# Minibinder variants against an isochorismatase-like protein

The target is an isochorismatase-like domain-containing protein from an Ignavibacteriaceae bacterium.

Target sequence: MKSALLVIDMINDYLHPDGLLYCERCREIIPALVKAITFARENTIQVVYVNTNLENKNDLLAKRWGLHAVKGSFGAQVIDELRPDAGDLIIPKKSYNAFFNTSLDTELEQQGIKNITISGIHTHVCVLLTAVGGFELGYNVTVLEDCITTDNEAMRKTRLTFFNTHVGEMISSDEWKRRIKADLLK

Starting binder: GDADRRELRRYLRRAYRAFKPVLGDDIDFDELLDEFLTPEFIEELKQGNRRDILAAVFDYVQRKQ

Predicted starting complex, target first:
């Protein structure tokens, strides 16, 4: 079954020390996410980067967070540790939910992808709302527990129960890789 | 101290450079410094409150348009 690994907002403005909204704690997921992306490429799982990419003073996220992740800027680029490869998709977004007013649904549909695995930041915002959006569009949704994070520890813990009960499944990247390999042997 | 002030100045310059292409009109960087290079904002940056600083700077720049 075709699947995609979504990598949400792993950009310089959030993760580089010079980023306008730098979250040092958020760097903790980079090692696991490097391994997940490498595994995805080796197992014909489509890697899709979905990144905040603002270009208007009236963009909703600019009003809420201040202008950041400006199209064409250093801040809008994926961090070097997770550099996109030639086969990866890169999709800009202007809101939290990666499906909202983006080409994500169309791109996944064109490839016959029904399983999405979500990673990146922030757990309680873009990751959560993308997971709900994917569920509502009929995707099978998995979230990689060790490949998501946020700067709000209290919010991080409370989302696990809701997600596993109502939306999809939250598992470790090691368990995800184990399941993918097990399916290949069938 | 002086190191903290220099760090805020660098932060404000990065925000300024990010805003300039989007807003179109030139906002004077020295004007931005007069408004935001203050003890209050130095403390905000030390506490990691980049969102509060960035939102304040953006709101100020928009009102000047």
């Amino acid at each position: 079954m075709k699947s995609a690994l979504l990598v949400i907002d792993m950009i310089n403005d959030y993760l580089h020390p010079d980023g306008l909204l730098y979250c040092e704690r958020c760097r903790e997921i980079i090692p696991a996410l490097v391994k997940a992306i490498t595994f995805a490429r080796e197992n014909t799982i489509q890697v899709v980067y979905v990144n905040t990419n603002l270009e208007n003073k009236n963009d909703l996220l600019a009003k809420r967070w201040g202008l950041h992740a400006v199209k064409g800027s250093f801040g809008a680029q994926v961090i070097d540790e997770l550099r996109p490869d030639a086969g990866d998709l890169i999709i800009p977004k202007k809101s939290y939910n990666a499906f909202f007013n983006t080409s994500l649904d169309t791109e996944l549909e064109q490839q016959g992808i029904k399983n999405i695995t979500i990673s990146g930041i922030h757990t309680h915002v873009c990751v959560l709302l993308t997971a709900v959006g994917g569920f509502e569009l009929g995707y099978n949704v998995t979230v990689l527990e060790d490949c998501i994070t946020t700067d709000n520890e209290a919010m991080r813990k409370t989302r696990l129960t809701f997600f596993n009960t109502h939306v999809g499944e939250m598992i470790s990247s090691d368990e995800w890789k184990r399941r993918i390999k097990a399916d290949l042997l069938k | 101290g002086d190191a903290d002030r220099r760090e805020l100045r660098r932060y404000l310059r990065r925000a300024y450079r990010a805003f300039k292409p989007v807003l179109g009109d030139d906002i004077d960087f020295d004007e931005l410094l007069d408004e935001f290079l203050t003890p209050e904002f130095i403390e905000e940056l030390k506490q990691g409150n980049r969102r509060d600083i960035l939102a304040a700077v953006f709101d100020y720049v928009q009102r000047k348009q």

All structures and binding changes described here are computational predictions, not experimental observations.

## 1. Leu23Glu

The starting binder is the first template, the design each variant must beat. Its Leu23, in helix 1, rests against target Lys57. In the Leu23Glu variant, the predicted interaction is greatly weakened. No reliable bound arrangement emerges, so although glutamate could pair with lysine, the cause of the loss cannot be read from contacts.

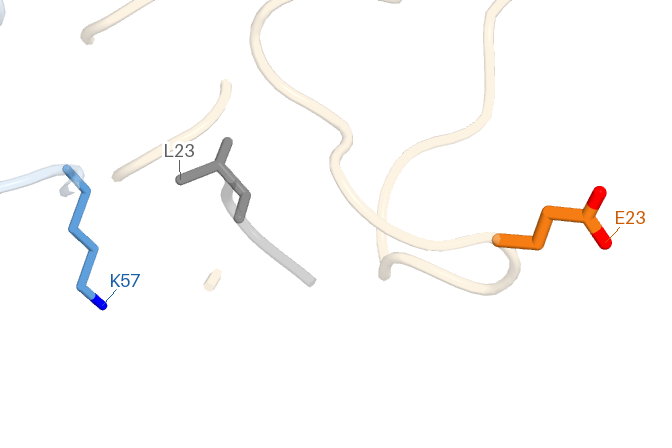
Leu23Glu, overlaid on the earlier design's pose near Lys57, with the old side chain gray, the new one orange and target residues blue. In every panel, a dashed line is a polar contact in that particular model; the text goes by what most predictions agree on, which may be fewer bonds.

## 2. Arg14Met and Phe19Leu

In helix 1, Arg14 forms a salt bridge and a backbone hydrogen bond with target Asp18, while Phe19 touches target Leu67. After both swaps, predicted affinity is about the same. Met14 keeps only nonpolar contact with Asp18, Leu19 still meets Leu67, and binder Ala18 gains contact with target Leu20. Losses and gains may cancel; neither swap is kept.

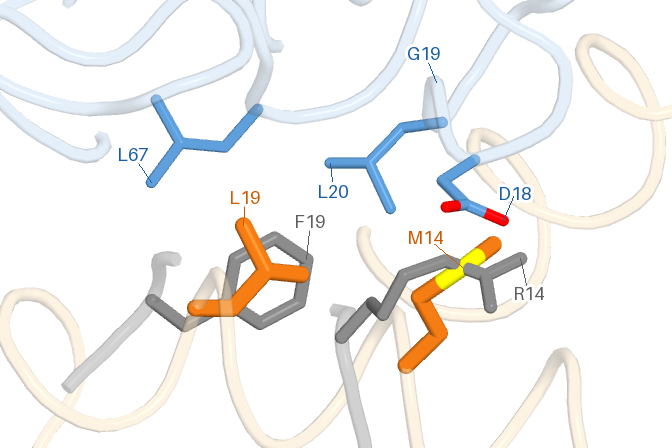
Arg14Met and Phe19Leu with target Asp18, Gly19, Leu20 and Leu67.

## 3. Ala18Met

Binder Ala18, in helix 1, grazes target Leu20, Leu67 and Val70. Ala18Met sharply weakens predicted affinity. The modelled placement becomes uncertain, perhaps because methionine is too long for this space, and the template stands.

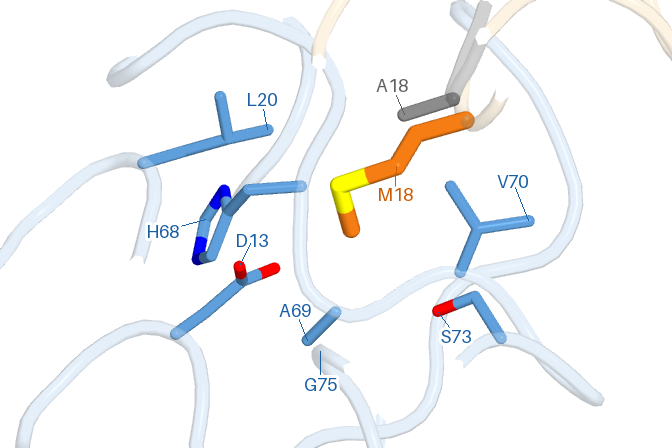
Ala18Met with target residues including Leu20, His68 and Val70.

## 4. Ala15Val

Ala15, also in helix 1, only brushes target Leu20. With Ala15Val, predicted binding is stronger than in the template. Valine still makes only light contact there, while distant binder Gln65 gains a hydrogen bond to target Lys57. The local contacts do not explain the gain. Val15 is carried forward.

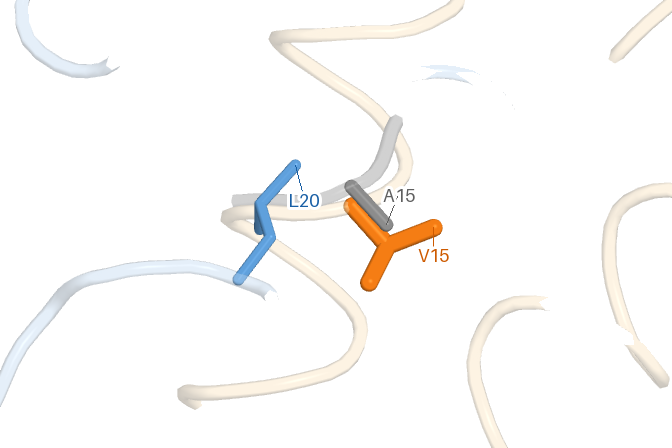
Ala15Val beside target Leu20.

## 5. Leu23Glu

Binder Leu23 still lies against target Lys57 in the Val15 template. In the Leu23Glu variant, the predicted interaction is much weakened. Again there is no dependable model of the complex, so Val15 does not appear to rescue this swap. Leucine stays.

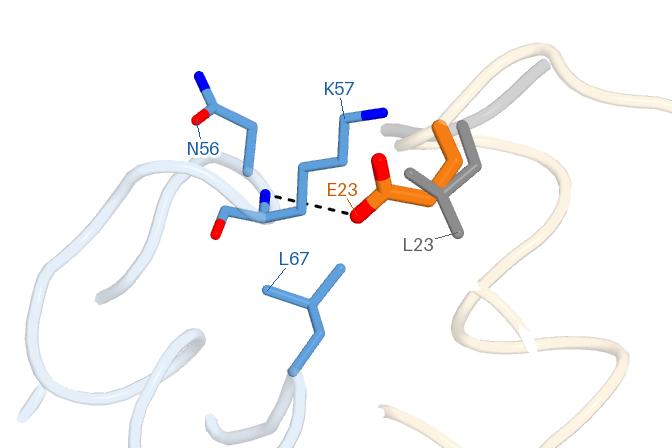
Leu23Glu with target Asn56, Lys57 and Leu67.

## 6. Ala55Met

Ala55, in binder helix 4, makes glancing contact with target Trp65 and Gly66. After Ala55Met, predicted affinity is higher. Methionine lies along target Lys63, Arg64 and Trp65, and binder Arg51 gains a hydrogen bond to the Arg64 backbone. A larger hydrophobic side chain probably covers surface that alanine leaves open. Met55 joins the template.

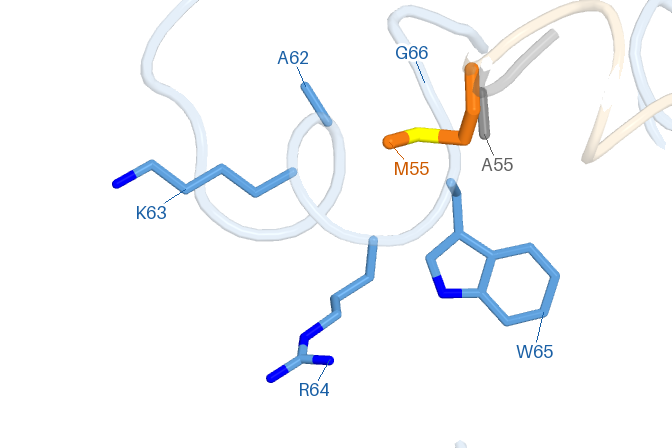
Ala55Met against target residues Ala62 through Gly66.

## 7. Val22Ala

Val22, in helix 1, nestles among target Glu55, Asn56, Lys57, Leu67 and Val70. Val22Ala weakens predicted affinity. Alanine only skims Glu55, Leu67 and Val70, suggesting that valine's branches are needed to fill this spot. The swap is dropped.

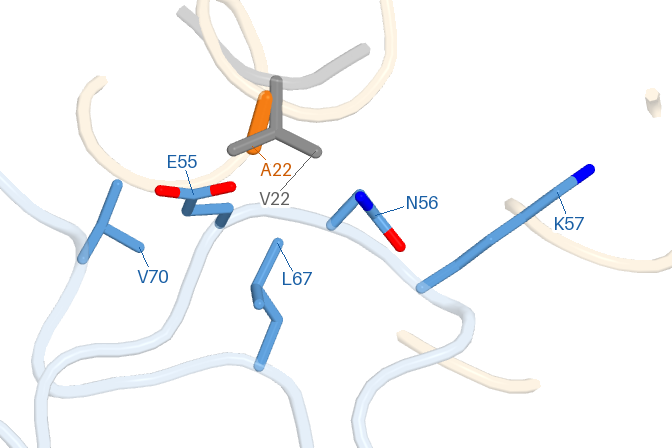
Val22Ala among target Glu55, Asn56, Lys57, Leu67 and Val70.

## 8. Ala18Thr

In the current template, binder Ala18 sits just within reach of target Leu20 and Val70. With Ala18Thr, the modelled association is stronger than in the template. Threonine makes firm contact with both. Taken with the methionine result, this suggests room for a short branched side chain but not a long one. Thr18 is kept.

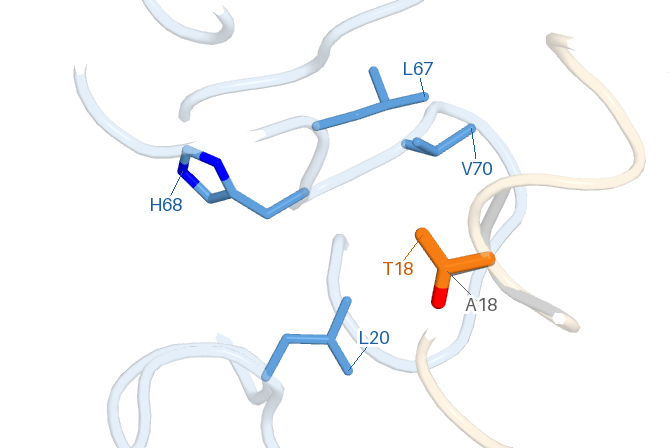
Ala18Thr with target Leu20, Leu67, His68 and Val70.

## 9. Phe19Tyr and Phe58Gly

Phe19 in helix 1 touches target Leu67, and Phe58 in helix 4 covers target Lys57, Ala62, Gly66 and Leu67. In the double variant, the predicted interaction is strengthened.

Tyr19 keeps its contact with Leu67 and adds a hydrogen bond to that residue's backbone, while Gly58 has no lasting contact. Binder Arg50 gains target Leu21, but binder Val22 loses Leu67 and Val70, and binder Leu23 loses Lys57. The new hydrogen bond may outweigh these losses, or removing the ring at 58 may let the helices settle differently. Neither swap is tested alone, so neither can take the credit. Both are carried forward.

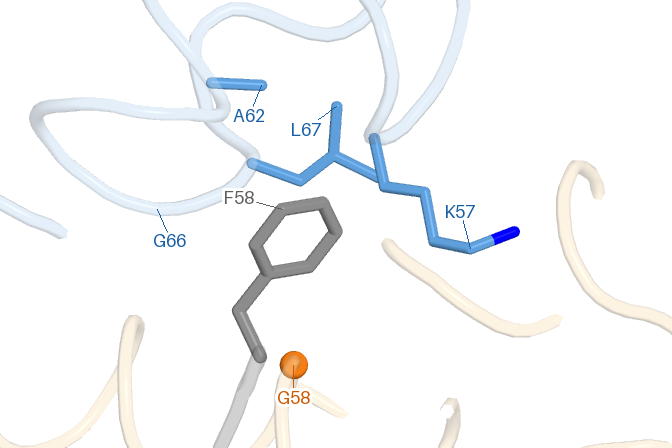
Phe58Gly with target Lys57, Ala62, Gly66 and Leu67.

## 10. Leu45Phe

Leu45, in binder helix 3, has no regular contact with the target. After Leu45Phe, predicted affinity is essentially the same. Phenylalanine also stays clear of the interface, which probably explains the tolerance, although binder Arg50 gains a hydrogen bond to the backbone of target Gly19. The template is unchanged.

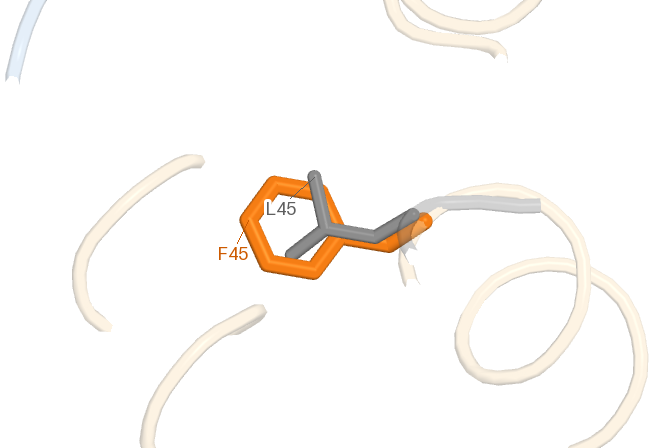
Leu45Phe, with no target residue near enough to draw.

## 11. Met55Val

Binder Met55 now touches target Lys63, Trp65 and Gly66. Met55Val leaves predicted affinity roughly as is. Valine retains only Trp65, so covering that ring may be most of what this position gains over alanine. Methionine remains in the template.

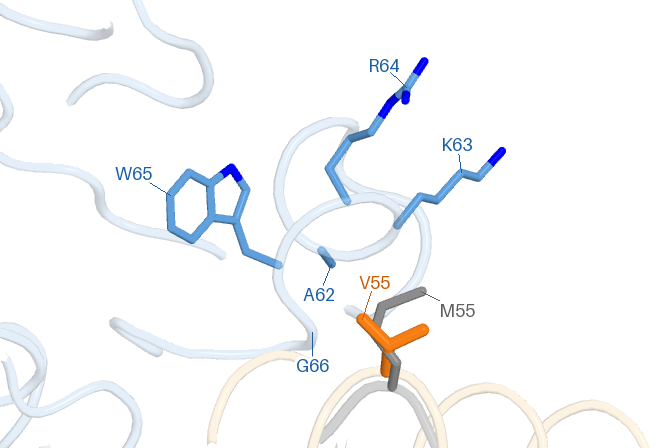
Met55Val against target residues Ala62 through Gly66.

## 12. Leu23Glu

Binder Leu23 no longer has a consistent contact with the target. With Leu23Glu, predicted binding is far weaker than in the template. Yet glutamate forms a salt bridge with target Lys57, binder Thr18 gains target Leu67, and binder Met55 gains target Arg64. These contacts do not explain the loss. One inference that fits every Leu23Glu variant is that leucine supports the binder's own fold, which a charge disturbs. Leucine is retained.

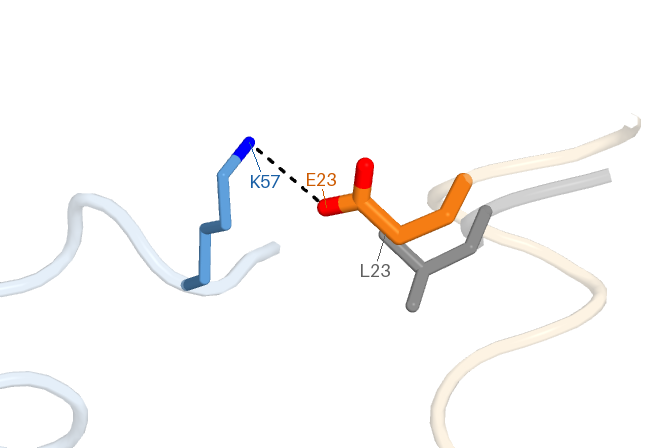
Leu23Glu beside target Lys57.

## 13. Arg50Lys and Arg51Gln

In helix 4, Arg50 lies across target Leu20, Leu21 and Tyr22. Arg51 rests on target Trp65 and hydrogen-bonds to the backbone of target Arg64. In the double variant, the predicted interaction is weakened.

Lys50 only grazes its patch, and Gln51 keeps Trp65 but loses the hydrogen bond. Contacts shift elsewhere too: binder Arg14 loses its salt bridge with target Asp18, while binder Asp59 gains one with target Lys57. Arginine's reach and flat tip may matter at either position, but this variant cannot separate them. Both arginines stay.

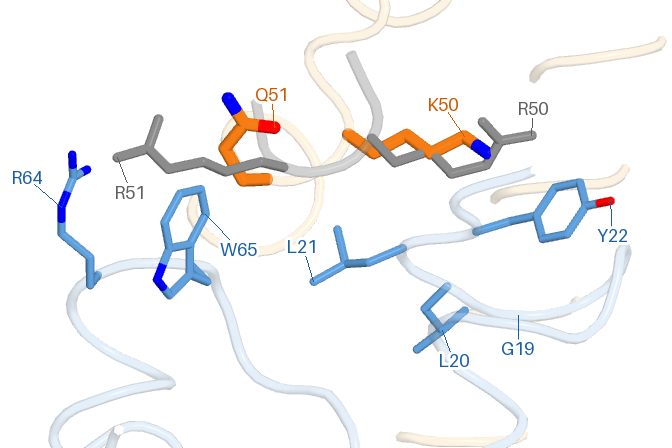
Arg50Lys and Arg51Gln with target Gly19 through Tyr22, Arg64 and Trp65.

## 14. Asp52Lys

Asp52, in binder helix 4, does not engage the target. After Asp52Lys, predicted affinity is about the same. Lysine finds no partner either, probably the reason a charge reversal is tolerated. The swap is not adopted.

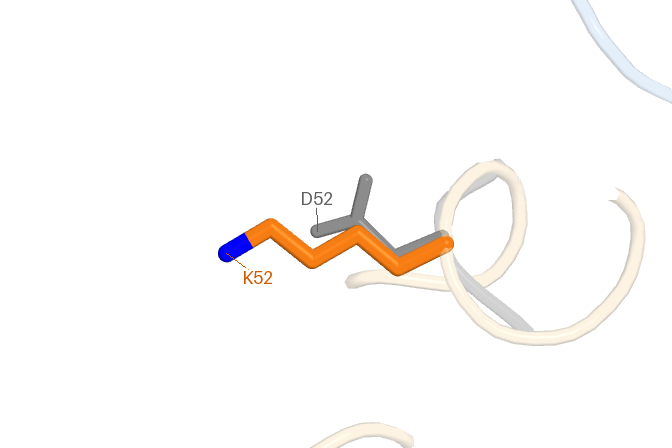
Asp52Lys, with no target residue close enough to show.

## 15. Arg51Leu

Binder Arg51 contacts target Trp65 and the backbone of target Arg64. Arg51Leu weakens predicted affinity. Leucine keeps Trp65 and adds target Leu21, but its side chain cannot form a hydrogen bond, and binder Leu54 loses target Gly66. As with Gln51, the link to Arg64 is gone, suggesting that nonpolar contact alone does not replace arginine. Arg51 stays.

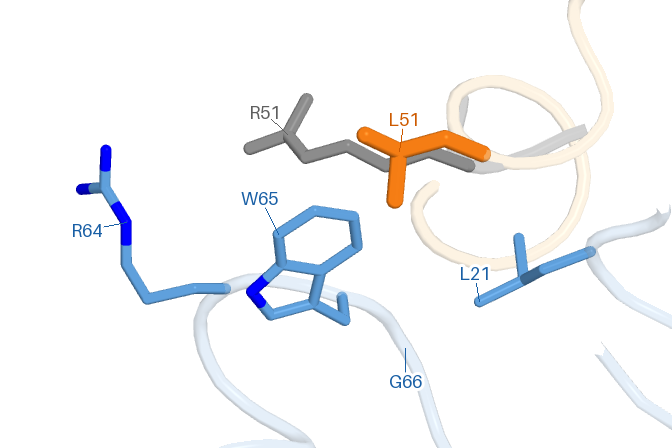
Arg51Leu with target Leu21, Arg64, Trp65 and Gly66.

## 16. Gln62Asn

Gln62, in helix 4, only lightly meets target Lys57. With Gln62Asn, predicted binding is about as strong as in the template. Asparagine hydrogen-bonds to Lys57, but a bond to a flexible lysine may offer little over bonding to water. Glutamine is retained.

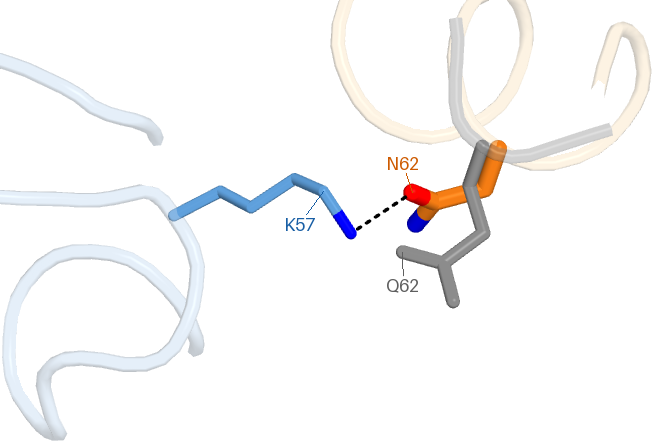
Gln62Asn beside target Lys57.

## 17. Leu54Val

Leu54, in helix 4, sits against target Leu20, Leu21 and Gly66. In the Leu54Val variant, the predicted interaction is greatly weakened. Valine touches target Gly66 and Leu67 but loses Leu20 and Leu21, and binder Val22 loses target Asn56. The shorter side chain probably cannot reach the hydrophobic leucine pair, and valine is also less suited to a helix. The swap is dropped.

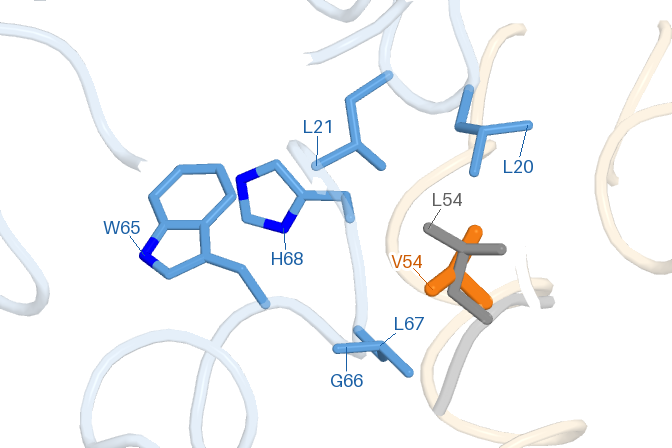
Leu54Val with target Leu20, Leu21 and Trp65 through His68.

## The final design and what the target favors

The best design is the template established by variant 9, carrying Ala15Val, Ala18Thr, Phe19Tyr, Ala55Met and Phe58Gly. Its predicted binding is far better than that of the starting binder, and its interface is modelled with confidence.

Final binder: GDADRRELRRYLRRVYRTYKPVLGDDIDFDELLDEFLTPEFIEELKQGNRRDILMAVGDYVQRKQ

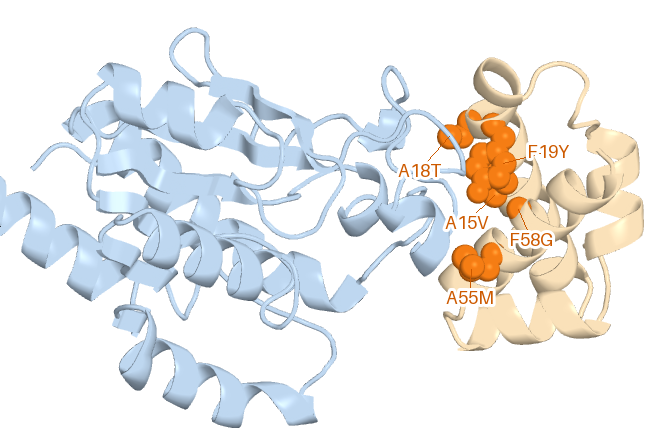
The final complex, with the target pale blue, the binder pale orange and side chains that differ from the start as orange spheres.

The predictions favor a binder whose helices 1 and 4 cover target Leu20 and Leu21 and the stretch from Lys63 to Val70, combining nonpolar contact with hydrogen bonds to the target's backbone.

On helix 1, they favor valine at 15, a compact threonine at 18 between target Leu20 and Val70, and valine at 22 against target Asn56. Tyr19 bonds to the backbone of target Leu67, though its benefit is seen only together with Gly58. Tyr11, never varied, holds target Leu20. Arg14 pairs with target Asp18 but can be replaced, at least alongside Phe19Leu.

On helix 4, they favor Leu54 against the target's leucine pair, Arg51 reaching the backbone of target Arg64, and a hydrophobic residue larger than alanine at 55, over target Trp65. Arg50 covers target Leu20 through Tyr22, though it is never varied alone.

The predictions argue against a long side chain at binder position 18, glutamate at 23, shortening Val22 or Leu54, and replacing Arg51. The swaps at 45, 52 and 62 make little difference, and a new polar contact with target Lys57 is no dependable sign of better predicted binding.